The surface that the binder covered on the target, a bacterial protein of the chalcone-flavonone isomerase family, consisted of a short strand and a neighbouring helical stretch rich in alanine and glutamate. The binder was a nanobody, numbered here sequentially along its chain rather than by an antibody scheme. All structures and effects on binding were computed, and none was tested by experiment.

Target sequence: MAPLPKNPYLSFTGPAGVVVDLYDLTKPYAYENIFHVKMLAVGSFPSTEETFEKQLEKMGVFKEDLEATKAELAAHFEKTTLPYLFKEDFADKMVAQKAAARTKSKGIGGYRSERGA

Starting binder: QVQLQESGGGLVQAGGSLRLSCAASGRTRNIYMMGWFRQAPGTEREFVAAIFTLGGSTYYADSVKGRFTISIDKAKNTVYLQMNSLKPEDTAVYYCAASRVLRPYEGYAYWGQGTQVTVSS

Folding the sequences together gives this model.
């Protein structure tokens, strides 16, 4: 995973010390005014070292639409995903789900990967 | 382009409350961040609060958290700053600011003329 920018583009602060940072990873698609809008949401929780990660993106965005597109992606994330991250039990469920995924991967006999931990 | 008009400043005793308003007019459709800054004599302008206009997330300077509340009425293109438990150190000119960029603490391109808030002890 490429290193993240030093500073997030936007942050959301929730209850009990939960923080969700959006990092702007948007890159030009070509020499002309066309971009791949890409942001990574990273959720941090005081109760665990595990993080939540979700990619927000839109392809083929003209330069004049960049800020509108980023604002719309951020607003959609705030409406649809952020409320679940702010629930009291989210961190415990996320940790349990990641542990279960590791067990399933071992049982299949495939390549082992311990992402996020 | 975008004009900002503050109102609601005045003189208030310590411990009191005041509500500032900032009405935005002109080309407001692509304003994604609105906020408040303040400046006391002999100091640099400092961030107070901001709101993400499309979402609703709010941002506060540490010095005002728990005492000030920023809100928006999208239908009126108006942002409010409810200031409670006021202290003499809150005395400043308060400026409304707006941005077409989603950055809560910097990069504001549009500014009001300011409204004086004076908190007496």
């Amino acid at each position: 995973m490429a290193p993240l920018p030093k500073n997030p583009y936007l942050s959301f602060t929730g209850p009990a010390g939960v923080v969700v940072d959006l990092y702007d990873l948007t890159k030009p698609y070509a020499y002309e005014n066309i971009f791949h809008v890409k942001m990574l949401a990273v959720g941090s929780f005081p109760s665990t070292e595990e993080t939540f990660e979700k990619q927000l993106e839109k392809m083929g965005v003209f330069k004049e639409d960049l800020e509108a597109t980023k604002a719309e992606l951020a607003a959609h994330f705030e409406k649809t995903t952020l409320p679940y991250l702010f629930k009291e039990d989210f961190a415990d469920k996320m940790v349990a789900q990641k542990a279960a995924a590791r067990t399933k991967s071992k049982g299949i006999g495939g390549y082992r990967s311990e992402r996020g931990a | 382009q975008v004009q900002l008009q503050e109102s609601g400043g005045g003189l208030v005793q310590a411990g009191g409350s005041l509500r500032l308003s900032c009405a935005a007019s002109g080309r407001t459709r692509n304003i994604y961040m609105m906020g408040w800054f303040r400046q006391a004599p002999g100091t640099e302008r400092e961030f107070v609060a901001a709101i993400f206009t499309l979402g609703g997330s709010t941002y506060y300077a540490d010095s005002v958290k728990g005492r000030f509340t920023i809100s928006i009425d999208k239908a009126k293109n108006t942002v409010y700053l409810q200031m409670n438990s006021l202290k003499p150190e809150d005395t400043a000119v308060y400026y409304c600011a707006a941005s077409r960029v989603l950055r809560p603490y910097e990069g504001y391109a549009y500014w009001g003329q300011g409204t004086q808030v004076t908190v007496s002890s």

The target's strand ran from Tyr9 to Thr13, and the helical part of the site from Glu67 to Phe86. Each candidate was compared with the parent sequence, the best design up to that point.

## Candidate 1

Tyr32Arg/Leu54Tyr appeared to impair predicted binding severely. In the parent, the binder's Tyr32 in CDR1 lay against the target's Glu67, Ala68 and Ala71, and its Leu54 in CDR2 also rested on Ala71. The variant could not be placed reliably on the target. A charged arginine and a bulkier ring may have fitted this alanine patch poorly. The parent was kept.

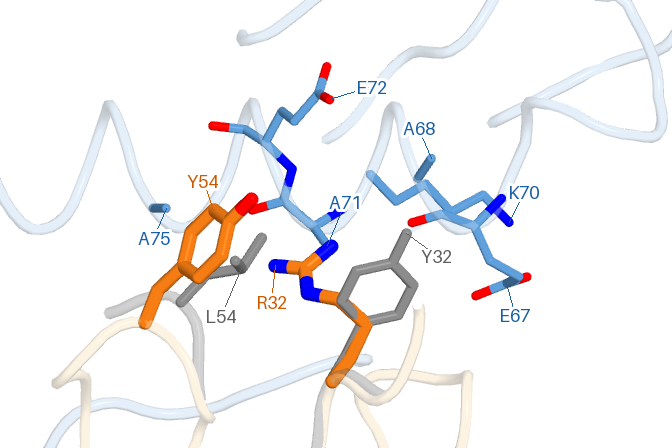
Tyr32Arg/Leu54Tyr on the parent's pose near Glu67, Ala68 and Ala71, with old side chains in gray, new ones in orange and target residues in blue. These views use one predicted model apiece and draw its polar contacts as dashes; some don't hold up in repeat predictions, and the text doesn't count them.

## Candidate 2

On a first look, Asn30Gly/Leu102Thr seemed to help modelled binding. In CDR3, Thr102 preserved the leucine's packing against the target's Tyr9 and Leu10 and added a hydrogen bond to Tyr9, while the binder's Leu54 gained contact with Glu72. Position 30 made no lasting contact in either form. The compact threonine offered the likelier explanation, although it was not tested alone. This candidate became the parent sequence.

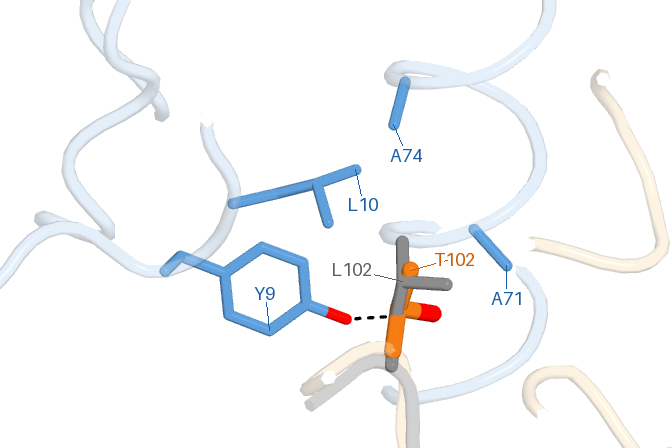
Leu102Thr beside the target's Tyr9 and Leu10.

## Candidate 3

After Phe52Gly/Tyr59Ile, the binder was predicted to bind far more loosely. Its Phe52 had bridged strand and helix, touching the target's Leu10, Ala71, Ala74 and Ala75, while Tyr59 had leaned on Leu10 and hydrogen-bonded to the Ser11 backbone. No dependable complex emerged, plausibly because glycine left a nonpolar surface uncovered and isoleucine lacked the hydroxyl. Both mutations were discarded.

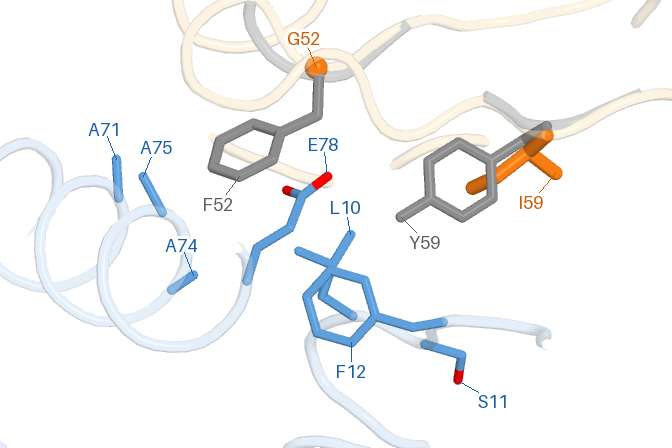
Phe52Gly/Tyr59Ile on the parent's pose, with the target's Leu10, Ser11, Ala74 and Ala75.

## Candidate 4

Under Tyr32Leu/Gly56Asp, the computed interaction was strongly disfavoured. Of the tyrosine's partners on the target helix, Leu32 retained only Ala71, and the binder's Leu54 lost Glu72. In CDR2, Asp56 kept the glycine's backbone hydrogen bond to the target's Glu78, but brought a negative charge close to that acid. Reduced coverage, repulsion or both may have been responsible. The parent stood.

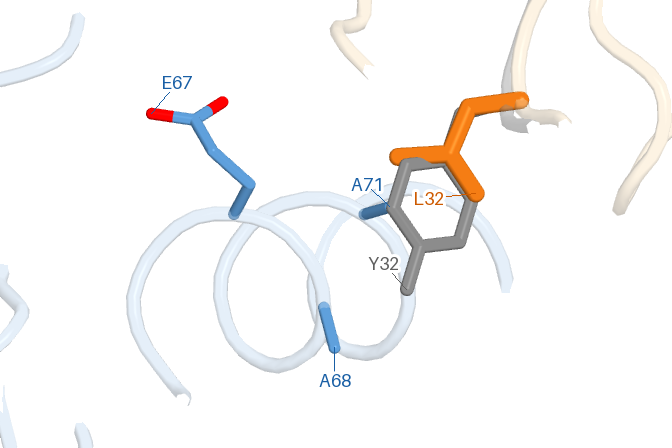
Tyr32Leu facing the target's Glu67, Ala68 and Ala71.

## Candidate 5

The expected effect of Thr102Leu/Tyr105Arg on affinity was detrimental. The restored leucine lay against the target's Tyr9, Leu10 and Ala71, but gave up the hydrogen bond to Tyr9. The binder's residue 105 had no persistent contact before or after. Together with candidate 2, this suggested that leucine suited position 102 less well than threonine. Neither mutation was retained.

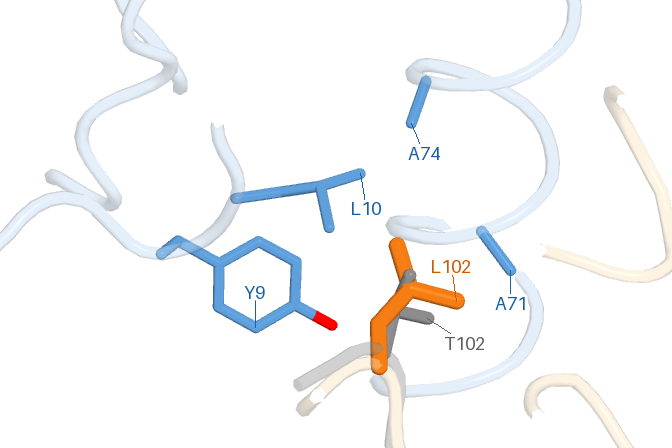
Thr102Leu among the target's Tyr9, Leu10 and Ala71.

## Candidate 6

With Tyr59Leu/Val101Phe, predicted binding was impaired. The binder's Leu59 merely grazed the target's Ser11, having lost both the hydrogen bond to its backbone and the packing on Leu10. In CDR3, Phe101 met Glu67 just as valine had, so the larger side chain found no new partner. The losses at position 59 were the more evident cause, and the parent remained.

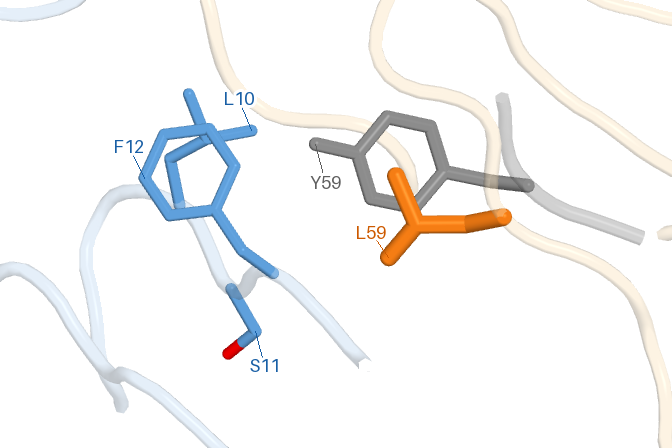
Tyr59Leu alongside the target's Leu10, Ser11 and Phe12.

## Candidate 7

Tyr32Leu/Phe52Arg appeared to weaken modelled binding greatly. It removed the binder's ring over the target's Glu67, Ala68 and Ala71, along with the ring between Leu10 and the helix alanines, and the resulting pose was uncertain. Burying arginine against such nonpolar residues would probably be costly, though Leu32 had already featured in a setback. The candidate was dropped.

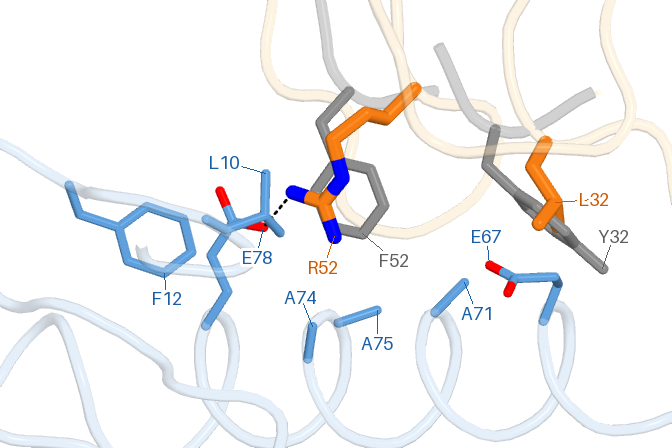
Tyr32Leu/Phe52Arg with the target's Leu10, Glu67, Ala71, Ala74 and Ala75.

## Candidate 8

In brief, Leu54Arg/Arg103Glu seemed to hurt predicted binding badly. The binder's Leu54 had covered the target's Ala71 and Glu72, whereas Arg103 in CDR3 had only brushed Pro8 and Tyr9. Arginine at 54 might in principle have paired with Glu72, but no convincing complex formed in the model. Lost nonpolar packing or the charge reversal could have been the reason. The parent was unchanged.

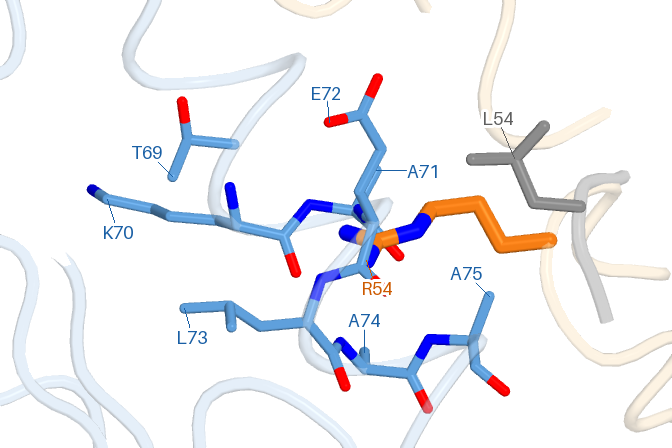
Leu54Arg on the parent's pose, near the target's Ala71, Glu72 and Ala75.

## Candidate 9

After Ser57His/Tyr105Arg, the binder was expected to bind more tightly. In CDR2, Ser57 had touched the target's Phe12 and hydrogen-bonded to Glu78 through both side chain and backbone. His57 gave up the side-chain bond to Glu78 but kept the other contacts, reached Phe86 and hydrogen-bonded to the Thr13 backbone. An imidazole ring, both aromatic and polar, plausibly suited this pair of phenylalanines beside exposed backbone. Arg105 again made no steady contact, which pointed to the histidine without isolating it.

Elsewhere, the binder's Tyr32 exchanged packing on Ala68 for a hydrogen bond to its backbone, Thr102 shifted its bond to the Tyr9 backbone, and Val101 left Glu67. Both mutations were carried forward.

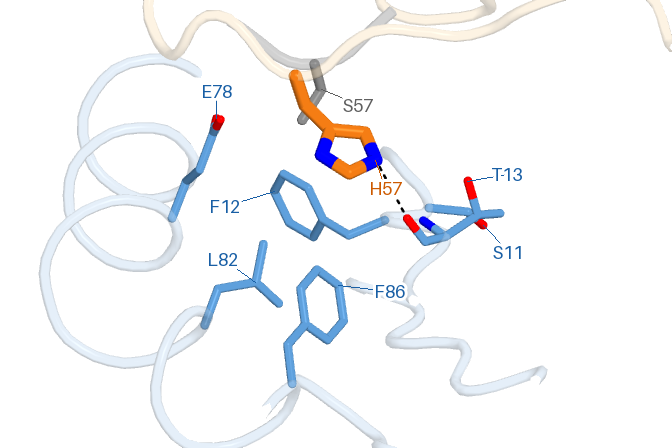
Ser57His among the target's Phe12, Thr13, Glu78 and Phe86.

## Candidate 10

Under Met33Phe/Thr102Val, the modelled interaction was favoured. In CDR1, Met33 had scarcely reached the target's Leu10, whereas Phe33 packed against it. Val102, similar in shape to threonine, stayed on Tyr9 and Leu10 without the hydrogen bond, so that bond was apparently dispensable in this combination. Fuller nonpolar enclosure of Leu10 may have outweighed its loss. This became the new parent sequence.

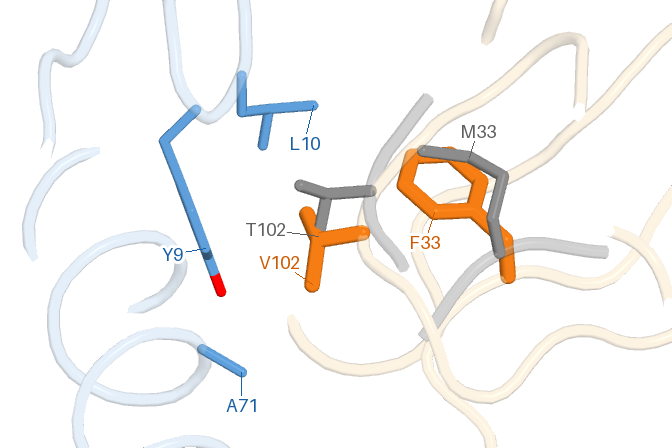
Met33Phe/Thr102Val around the target's Tyr9 and Leu10.

## Candidate 11

The computed effect of Tyr32Arg/Gly55Gln on affinity was highly detrimental. The binder's Tyr32 had hydrogen-bonded to the target's Ala68 backbone while resting on Ala71, and Gly55 in CDR2 had skimmed Ala75 and Glu78. The variant had no trustworthy pose. Arginine may have replaced the flat ring poorly, or glutamine may have crowded the helix. The parent was kept.

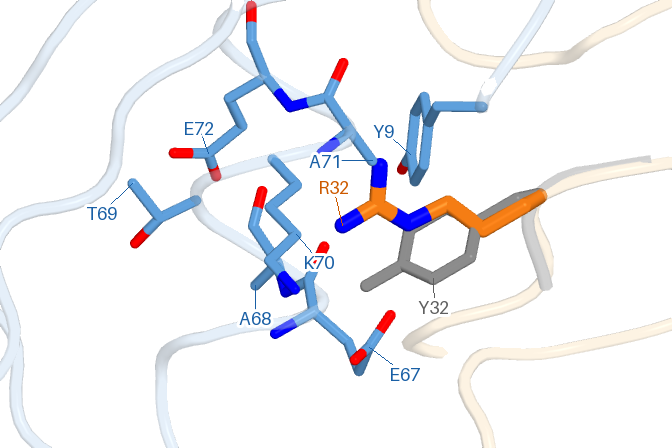
Tyr32Arg on the parent's pose, near the target's Glu67, Ala68 and Ala71.

## Candidate 12

With Tyr32Phe/Phe33Ile, predicted binding was greatly impaired. Phe32 lacked the hydroxyl that had reached the target's Ala68 backbone, and Ile33 removed the ring that had covered Leu10. Although both changes were fairly conservative, the binder could not be positioned with confidence, suggesting that hydrophobicity alone was insufficient at one or both sites. Neither was adopted.

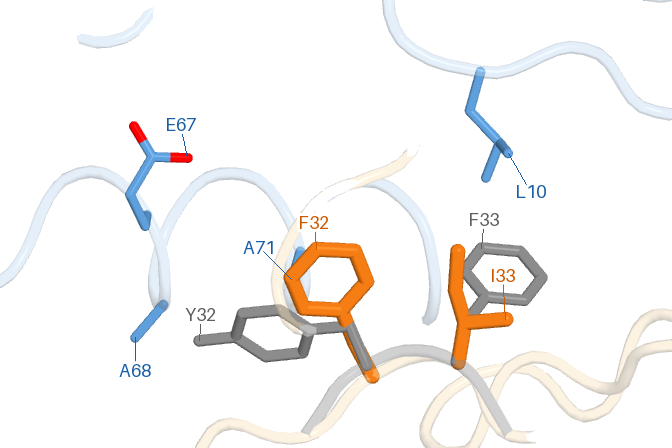
Tyr32Phe/Phe33Ile on the parent's pose, with the target's Leu10, Ala68 and Ala71.

## Candidate 13

Gly55Tyr/Gly56Leu appeared to reduce expected binding sharply. The binder's Gly55 had lightly touched the target's Ala75 and Glu78, and Gly56 only Glu78, so lost contacts hardly explained why no reliable pose remained. The glycines may instead have let CDR2 turn tightly beside the helix, leaving little room for side chains. The parent stood.

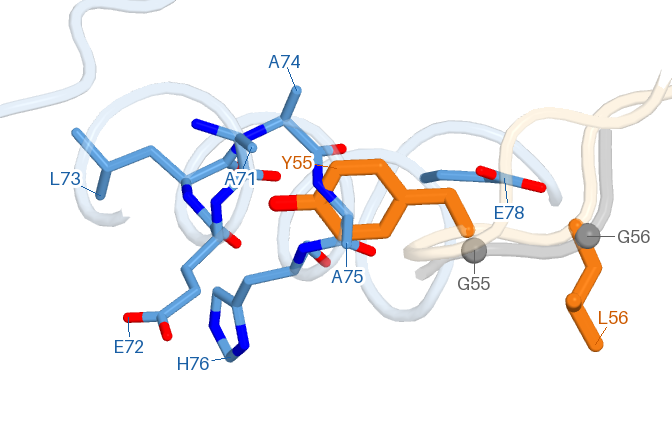
Gly55Tyr/Gly56Leu on the parent's pose, beside the target's Ala75 and Glu78.

## Candidate 14

On a first look, Phe52Tyr/Val102Asp seemed very harmful to modelled binding. The binder's Phe52 had sat on the target's Leu10, Ala74 and Ala75, and Val102 on Tyr9 and Leu10. The variant's placement was doubtful. A hydroxyl and a carboxylate had been introduced around Leu10, where either could have been costly to strip of water. Both were rejected.

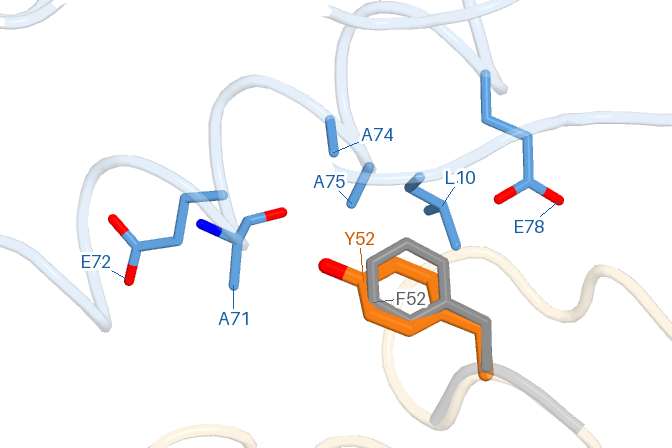
Phe52Tyr on the parent's pose, among the target's Leu10, Ala74 and Ala75.

## Candidate 15

After Tyr32Val/Gly55Asn, the binder was predicted to bind much more loosely, and no credible pose was found. Valine could not reproduce the tyrosine's hydrogen bond to the target's Ala68 backbone and offered less surface to Ala71. Asparagine often substitutes for glycine in turns, but its effect near Ala75 and Glu78 could not be separated. The parent remained.

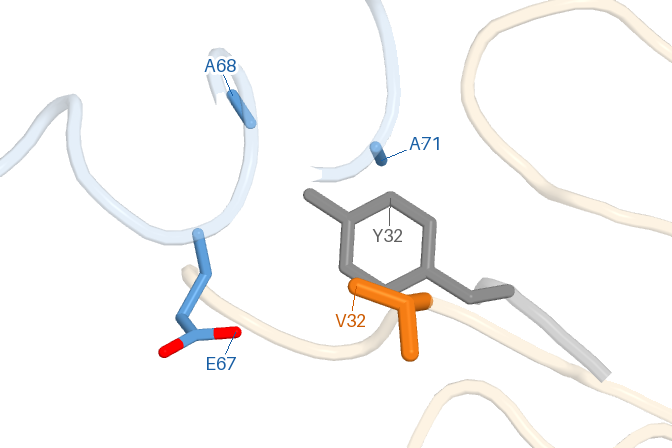
Tyr32Val opposite the target's Glu67, Ala68 and Ala71.

## Candidate 16

Under Leu54Arg/Val102Ala, the computed interaction was strongly disfavoured. Arginine again displaced the binder's leucine from the target's Ala71 and Glu72, while alanine trimmed the side chain that had lain on Tyr9 and Leu10. The complex became uncertain, perhaps because nonpolar packing suffered on both helix and strand. The candidate was discarded.

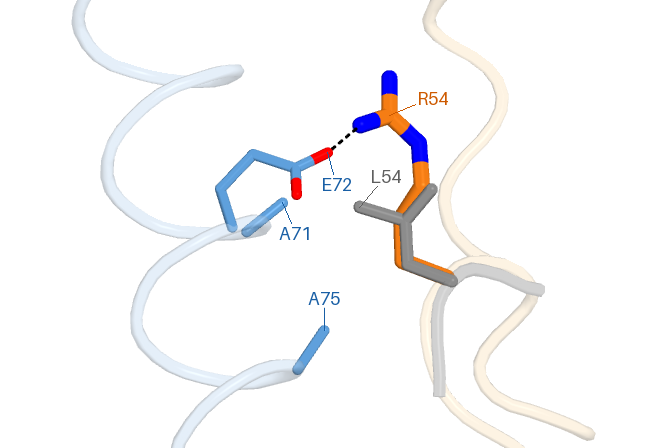
Leu54Arg near the target's Ala71, Glu72 and Ala75.

## Candidate 17

The expected effect of Gly56Pro/Tyr59Phe on affinity was severely detrimental. Proline stiffened the binder's backbone where glycine had grazed the target's Glu78, and phenylalanine removed the hydroxyl bonded to the Ser11 backbone. Either might have accounted for the absence of a dependable pose. The parent was retained.

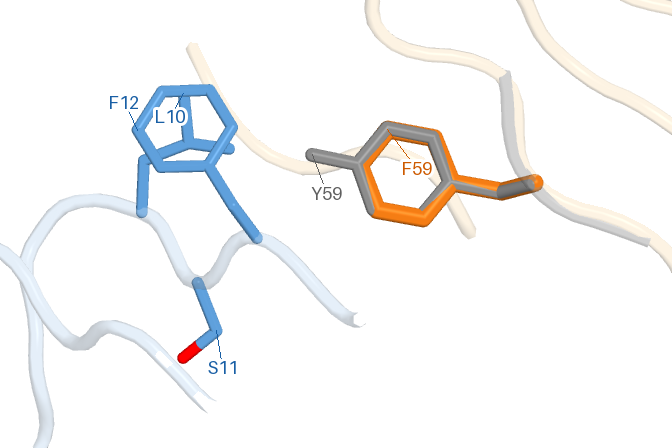
Tyr59Phe on the parent's pose, beside the target's Leu10, Ser11 and Phe12.

## What the target favoured

The best design was candidate 10, which differed from the start by Asn30Gly/Met33Phe/Ser57His/Leu102Val/Tyr105Arg. Its predicted binding was far better than that of the starting nanobody, and its interface was modelled with confidence.

Final binder: QVQLQESGGGLVQAGGSLRLSCAASGRTRGIYFMGWFRQAPGTEREFVAAIFTLGGHTYYADSVKGRFTISIDKAKNTVYLQMNSLKPEDTAVYYCAASRVVRPREGYAYWGQGTQVTVSS

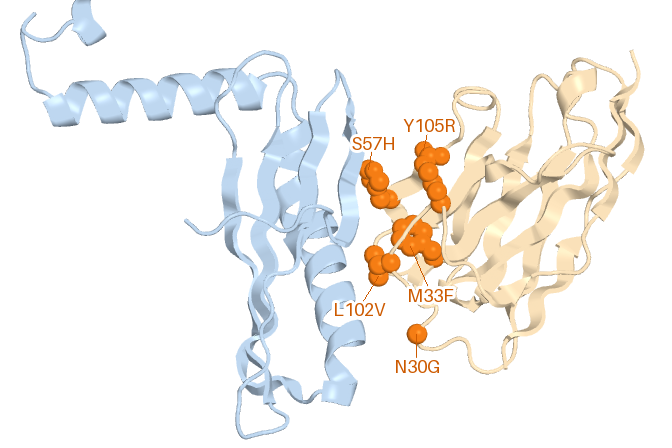
The final complex, with the target in pale blue, the binder in pale orange and side chains that differ from the start as orange spheres.

The predictions favoured a nonpolar enclosure of the target's Leu10, built from the binder's Phe33, Phe52 and a compact, branched residue at 102, with Phe52 and Leu54 covering the helix alanines. Around it they favoured rings able to hydrogen-bond to target backbone: Tyr32 to Ala68, Tyr59 to Ser11, and His57 to Thr13, the last also packing against Phe12 and Phe86.

Because mutations came in pairs, these preferences remained inferences. The predictions argued against replacing the binder's Tyr32 or Tyr59, even with phenylalanine, against altering Phe52, and against giving up the glycines at 55 and 56. They also discouraged charged residues at binder positions 32, 52, 54 and 102, however inviting the target's nearby glutamates looked.